Student: The target is TsaE, a tRNA threonylcarbamoyladenosine biosynthesis protein: MKLGKFTTKNQKETYDLGFRFADELKPGNVVALFGDLGAGKTEFIKGICAYFKVDELVNSPTFTIMNQYIGELDENEIPILHIDLYRIKKSSELKEIGFDEIIFSNDSIKLVEWADKAFGVLPPDTYSINISFKKNNENERIITID

The starting antibody Fv is: VH: QVQLVQSGAEVKKPGASVKVSCKASGYTFINYGMHWVRQAPGQGLEYMGWINPGSGNTNYAQKFQGRVTMTRDTSISTVYMEVRRLRSDDTAVYYCATDLHLRMVWGQGTLVTVSS VL: DIVMTQSPSSLSASVGDRVTITCRASQNISSFLHWYQHEPGKAPKLLIYAASRLLGGVTSRFSGSGSGTDFTLTISTLQPEDFATYYCLQVLDPPLTFGGGTKVDIK

Folding the sequences together gives this model.
């Protein structure tokens, strides 16, 4: 798909955009998600996970920091690592979970919420997703995919 | 293309303040941190701190805590860095740099000269 | 703050030489270290990210190794365009910190 700026009218369209975007992804890729709480980062991620036929319940791992799902691409299993950095306050926490080994892995797709907590450590080919509220439209979102 | 354009050189007296601007283009301004680094004549690179342009949150190196303020104007994709109570040893080239996925794309630098 | 001790502070070398530059961190930074090349009058240029990963478009004569506290940048066959100052940068724990730099001069 062509990357750039999108407007979604509701959660379903945000989910569907995530599903469409996922066609760009392959093992080793990182997706960094930015945006305020409640903007739709997890809904976009649910769309991505659906593209890869993830059967598990997809929820933000805010307290556990990371969930692992098993996805499918071309009949091969691929790990999908769903990471939420919202509660990370100290660099030692990133080191303790082996974040550098995880983020630079070539065999998984990594979906990182609150990626601003990982400035300077994401790979050069990371996709960046910004999700923001559209002014005066409680259901609409502006989504920028870089 | 990603570009950071900084304001021009300044000459200041000790005790004054300086405010350097850094205008960003070619990327989503609010998604990436903006860092400030300086280099005094004959010295190495010295990290000063960063600002998150989306939230406005800042983090300053200990040496600059209390003297440096970083702000931004998202409507014009610009970050500002102010150093107060300038001393002669603040003479340096000041760089802004954006953290673009493990790369820093750098501005052209701004020479600030502090002399009596 | 994490202190990065870089050595040597300068060296002289001839075109074709193998050059080795080291950085030591004051605490374990895993692989959260980058190597930059800096020519006077130009912006710093990233060469190696995450200790050992070569940035696309950078010549393969540059390589990095190490993890934890000890890191090495190697230039396998020095070329005329490689005469510059090299810096390591730790990116694990704010404030980010540079090593003191290594100036590579032509012999």
């Amino acid at each position: 798909m062509k990357l750039g700026k999108f407007t979604t009218k509701n959660q379903k369209e945000t989910y569907d955009l995530g599903f469409r975007f996922a066609d760009e992804l392959k093992p080793g890729n990182v997706v960094a998600l930015f945006g305020d709480l409640g903007a739709g980062k997890t809904e976009f991620i649910k769309g991505i996970c659906a593209y890869f036929k993830v059967d598990e319940l997809v929820n933000s791992p805010t307290f556990t920091i990371m969930n692992q799902y098993i996805g499918e691409l071309d009949e091969n299993e691929i790990p999908i690592l769903h990471i939420d950095l919202y509660r990370i306050k100290k660099s030692s926490e990133l080191k303790e979970i082996g974040f550098d080994e995880i983020i630079f892995s070539n065999d998984s797709i990594k979906l990182v919420e609150w990626a601003d907590k990982a400035f300077g450590v994401l790979p050069p080919d990371t996709y960046s997703i910004n999700i923001s509220f559209k002014k005066n439209n409680e259901n609409e979102r502006i989504i920028t995919i870089d | 293309q990603v570009q950071l354009v900084q304001s021009g050189a300044e000459v200041k007296k000790p005790g004054a303040s300086v405010k350097v601007s850094c205008k960003a283009s070619g990327y989503t301004f609010i998604n990436y941190g903006m860092h400030w680094v300086r280099q005094a004549p004959g010295q190495g690179l010295e990290y000063m701190g960063w600002i998150n342009p989306g939230s406005g949150n800042t983090n300053y190196a200990q040496k600059f805590q209390g003297r440096v303020t970083m702000t931004r104007d998202t409507s014009i994709s610009t970050v500002y860095m102010e150093v107060r109570r300038l001393r002669s040893d603040d003479t340096a080239v000041y760089y802004c740099a954006t953290d673009l996925h493990l790369r820093m794309v750098w501005g052209q630098g701004t020479l600030v000269t502090v002399s009596s | 703050d994490i202190v990065m001790t870089q050595s040597p502070s300068s060296l002289s070398a001839s075109v074709g030489d193998r050059v080795t530059i080291t950085c030591r961190a004051s605490q374990n930074i895993s692989s959260f270290l980058h190597w930059y090349q800096h020519e006077p009058g130009k912006a710093p240029k990233l060469l190696i990210y995450a200790a050992s990963r070569l940035l696309g478009g950078v010549t393969s004569r540059f390589s990095g190794s190490g993890s934890g506290t000890d890191f090495t940048l190697t230039i396998s066959t020095l070329q005329p365009e490689d005469f510059a100052t090299y810096y390591c940068l730790q990116v694990l724990d704010p404030p980010l910190t540079f090593g003191g730099g290594t100036k590579v001069d032509i012999k």

Where do they meet?

Tutor: The heavy chain (HC) faces strand residues F34, S128, N130 and D146, and the light chain (LC) faces helical S91, K95, F99, D100 and F104. Both reach the largely nonpolar loop from F119 to P124. Numbering is sequential along each chain, and residues without a chain label are the target's. All structures and mutation effects here are inferred from predictions, not measured.

Student: What does HC G33A + LC S31D + LC F32G do?

Tutor: Predicted affinity decreases sharply, and no reliable pose emerges. LC S31 originally hydrogen-bonds to D100, while LC F32 rests against F99, D100 and V121. Placing an acid beside D100 and removing that ring could both hurt.

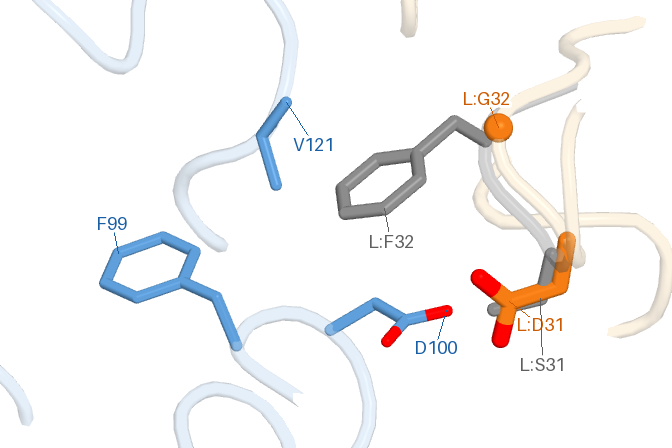
LC F32G and LC S31D near F99, D100 and V121, with old side chains gray, new ones orange and target residues blue. Each close-up shows one of several predicted models, with close polar atoms joined by dashes; the text follows the consensus of the predictions, so the two can differ.

Student: And HC T28D + HC Y32I + LC S31T?

Tutor: It is inferior by the score. HC D28 lies against T144, giving up threonine's hydrogen bond to D146. HC I32 lacks tyrosine's hydroxyl and only grazes S128, while LC T31 keeps the bonds to D100. The weakened strand contacts look responsible.

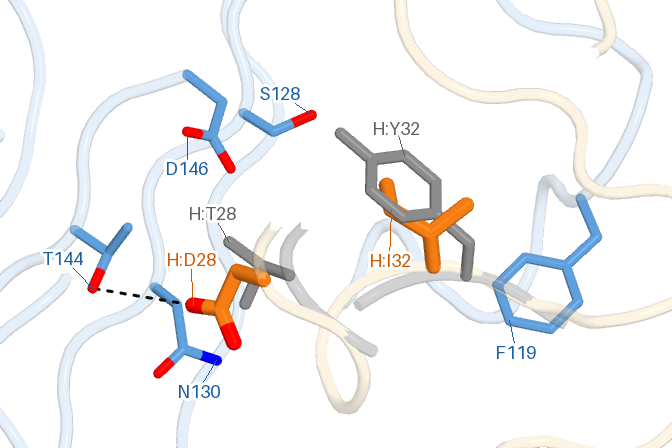
HC T28D and HC Y32I near S128, T144 and D146.

Student: What about HC N31Y + HC Y32F?

Tutor: The predicted effect is strongly negative, with no dependable pose. These CDR-H1 residues normally hydrogen-bond to N130 and S128 respectively. Losing both bonds together may be too costly.

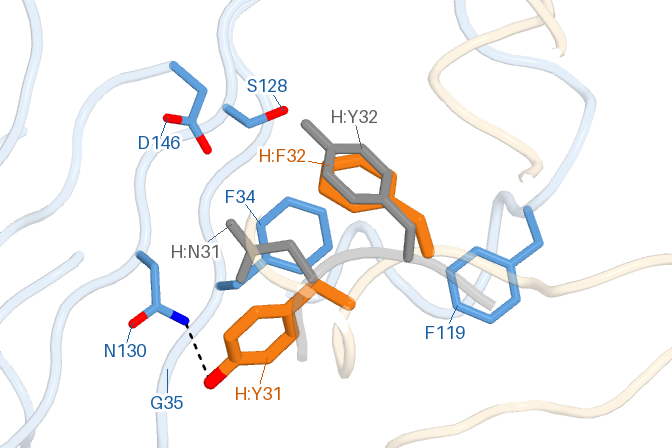
HC N31Y and HC Y32F near F34, S128 and N130.

Student: How does HC N52I + HC D99I + LC N28Y fare?

Tutor: It is far inferior by the score, and its placement is uncertain. Isoleucines cannot reproduce the bonds from HC N52 to D116 or from HC D99 to the G120 backbone. LC N28 bonds to K95 through its backbone, so tyrosine's role is less clear.

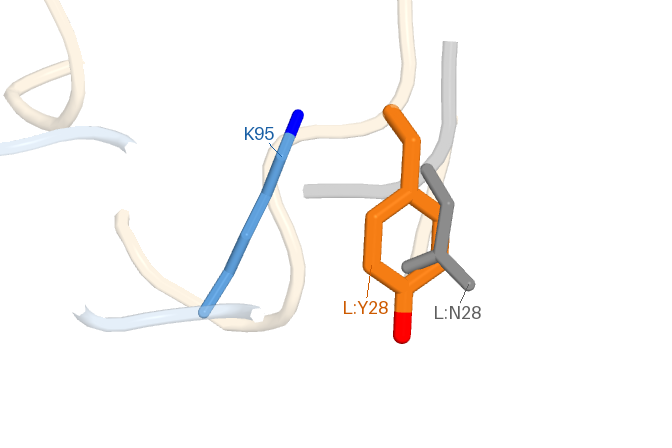
LC N28Y beside K95.

Student: And HC W50V + HC N52F + LC F32G?

Tutor: Predicted affinity decreases, and the pose shifts. HC V50 loses tryptophan's contact with F119. HC F52 lies against F119 and D116 but cannot hydrogen-bond. LC G32 leaves F99 and V121, perhaps costing useful nonpolar burial.

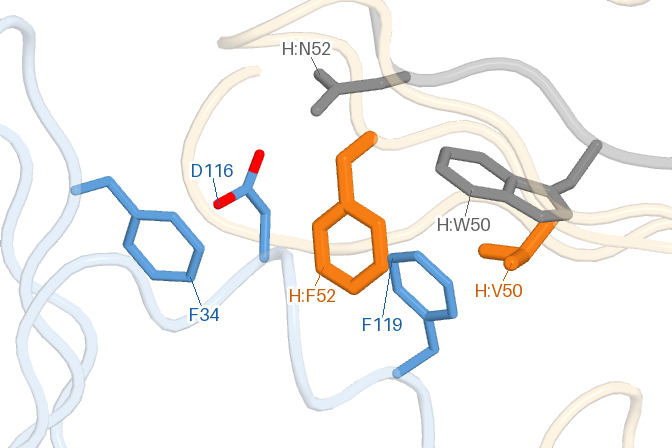
HC N52F and HC W50V near D116 and F119.

Student: What happens with HC D99E + HC L100K + HC R103L?

Tutor: The predicted effect is positive, making this the best design so far. In CDR-H3, HC L100 had no stable contact, whereas lysine hydrogen-bonds to S128 and forms a salt bridge with D146. HC E99 sits against G120, and HC 103 stays off the target. The charge pairing plausibly helps, though it is not isolated. The gain comes despite HC W50 leaving F119 and HC N52 losing D116.

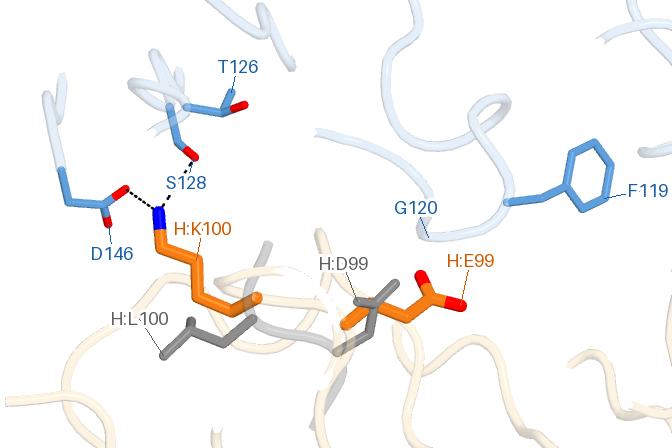
HC D99E and HC L100K near G120, S128 and D146.

Student: Building on that, what about HC N31T + HC L102Y + LC L92H?

Tutor: Predicted affinity decreases steeply, leaving no trustworthy pose. HC L102 nestles among F104, V121, P123 and P124, where tyrosine may be too bulky. The other mutations disturb contacts with N130 and K95, so the cause is unsettled.

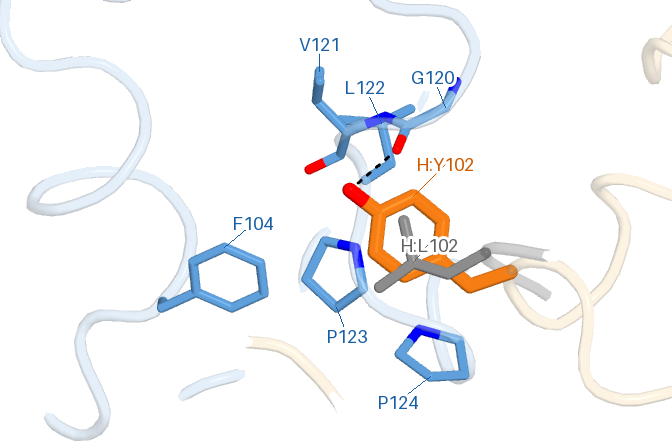
HC L102Y among F104, V121, P123 and P124.

Student: And HC Y27H + HC E99Y + LC N28Q?

Tutor: This mutant is inferior to the best design so far by the score. HC Y99 abandons G120, the pose moves, and HC K100 loses its bond to S128. HC 27 still just brushes D146 and LC 28 keeps its backbone bond to K95, which points toward the bulky HC Y99.

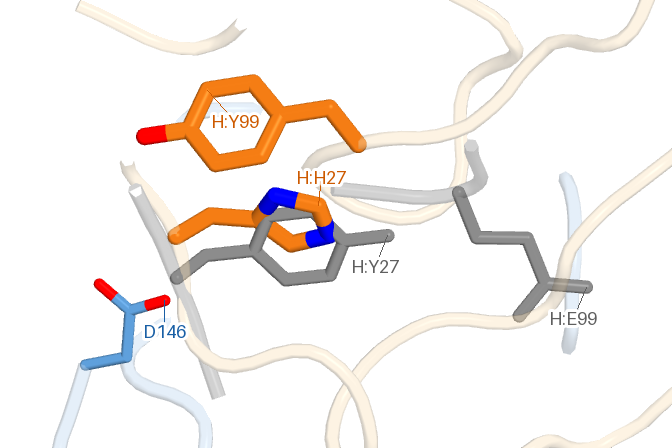
HC E99Y and HC Y27H near D146, with the old binder overlaid on the new pose.

Student: What does HC M34I + HC L102G do?

Tutor: Predicted affinity increases, and both mutations join the best design so far. HC 34 has no stable target contact either way. Glycine gives up leucine's packing, only skimming L122 and P124, while LC Y49 gains P123 and LC F32 moves from K95 to F99. Removing bulk may let the light chain settle, but HC I34 could also contribute.

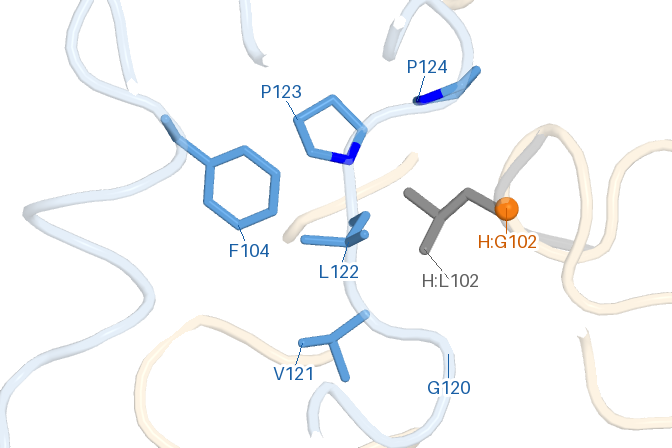
HC L102G near F104, L122, P123 and P124.

Student: How about HC K100Y + HC H101I + LC V91S?

Tutor: The predicted effect is heavily negative. HC Y100 loses the links to S128 and D146. HC I101 lies against P123 and P124 but lacks histidine's bond to the P124 backbone. LC 91 stays marginal, and LC F32 loses F99. These losses may add up.

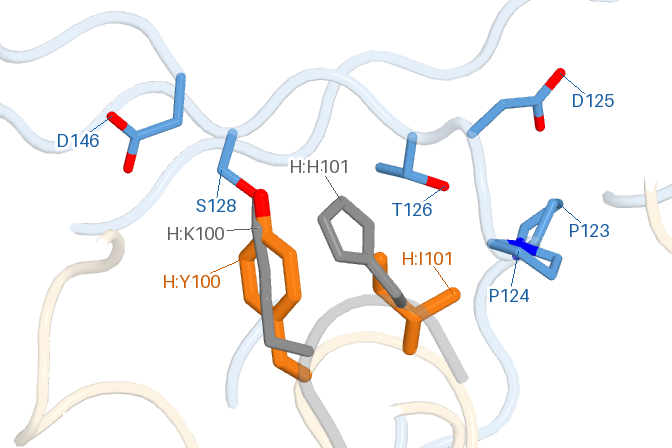
HC K100Y and HC H101I near P124, S128 and D146.

Student: And HC N31Y + HC K100Y + LC L92V?

Tutor: Predicted affinity is essentially unchanged, so nothing carries forward. HC Y31 lies against F34 and N130, and LC V92 preserves leucine's contacts. The bridge to D146 disappears, but HC T28 bonds to N130 and LC D93 pairs with K95, possibly compensating. Neither tyrosine is necessarily harmful, then.

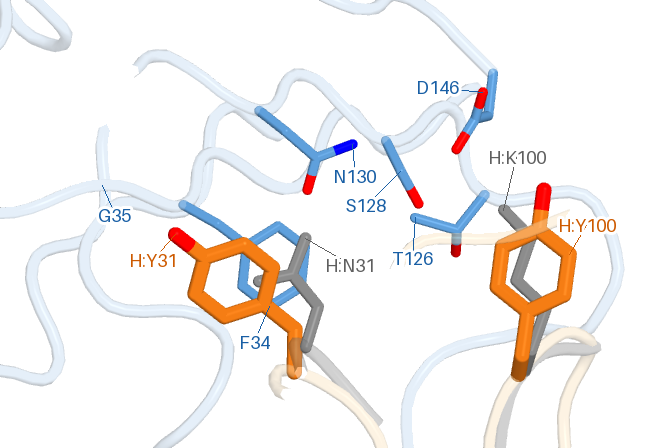
HC N31Y and HC K100Y near F34, N130 and D146.

Student: What about HC Y32V + LC S30R + LC Y49Q?

Tutor: It is much inferior by the score. LC R30, replacing a peripheral serine, gains salt bridges to D100 and E101. However, HC V32 loses S128, and framework LC Q49 loses tyrosine's contact with P123. The new charge pairs apparently cannot offset removing both rings.

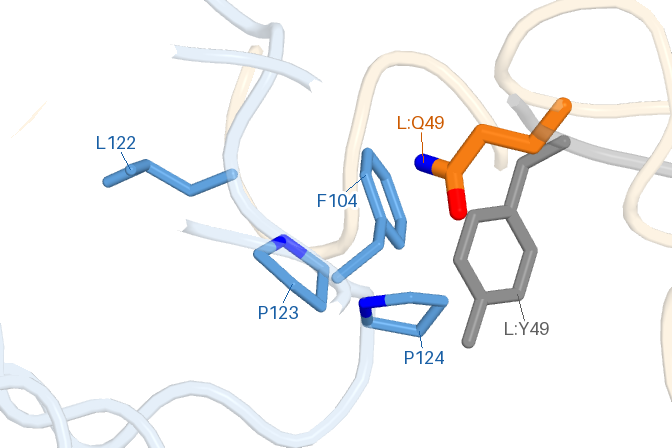
LC Y49Q near F104, P123 and P124.

Student: And HC N31M + LC S31N + LC L92W?

Tutor: Predicted affinity decreases greatly. HC M31 spreads across the strands but loses F34 and the bond to N130. LC N31 trades its D100 bonds for contact with F104, and LC W92 touches S91 without the former backbone bond. Added packing seems a poor substitute here.

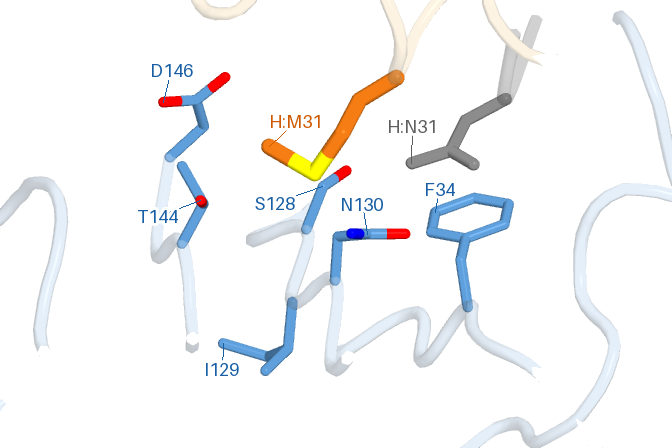
HC N31M near S128, N130, T144 and D146.

Student: What does HC N31V + HC H101T + LC D93S do?

Tutor: The predicted effect is about neutral, so the best design so far stands. HC V31 keeps F34, and HC K100 gains a bond to the T126 backbone. The mutated positions lose their bonds to N130, P124 and S91, which therefore appear dispensable in this combination.

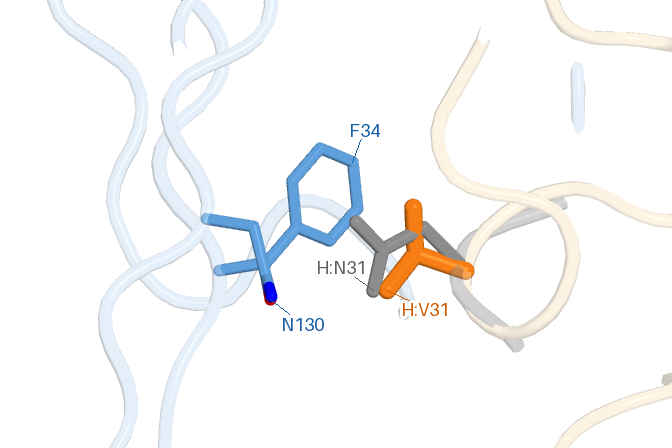
HC N31V beside F34 and N130.

Student: Which design is best overall?

Tutor: The one with HC M34I + HC D99E + HC L100K + HC L102G + HC R103L. It is far superior to the start by the score, with a confidently predicted interface: VH: QVQLVQSGAEVKKPGASVKVSCKASGYTFINYGIHWVRQAPGQGLEYMGWINPGSGNTNYAQKFQGRVTMTRDTSISTVYMEVRRLRSDDTAVYYCATEKHGLMVWGQGTLVTVSS VL: DIVMTQSPSSLSASVGDRVTITCRASQNISSFLHWYQHEPGKAPKLLIYAASRLLGGVTSRFSGSGSGTDFTLTISTLQPEDFATYYCLQVLDPPLTFGGGTKVDIK

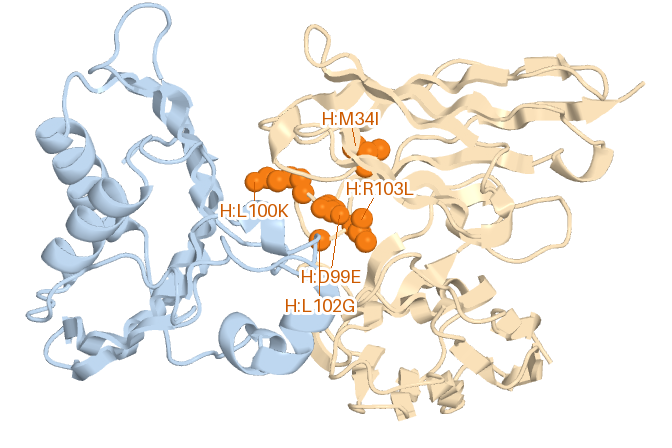
The final complex, with the target pale blue, the binder pale orange and changed side chains as orange spheres.

Student: So what does this target want?

Tutor: On the strands, the predictions favor tyrosine at HC 32 for F34 and S128, and lysine at HC 100 for D146, though that bridge is replaceable. Along the loop, they favor glutamate at HC 99 by G120 and little bulk at HC 102. On the light chain, they favor serine at LC 31 for D100, and aromatics at LC 32 and LC 49 against F99, V121, F104 and the loop prolines. HC 31 is more permissive.

They disfavor stripping those rings, crowding the loop or placing an acid beside D100. Since the mutations come in groups, each preference remains an inference.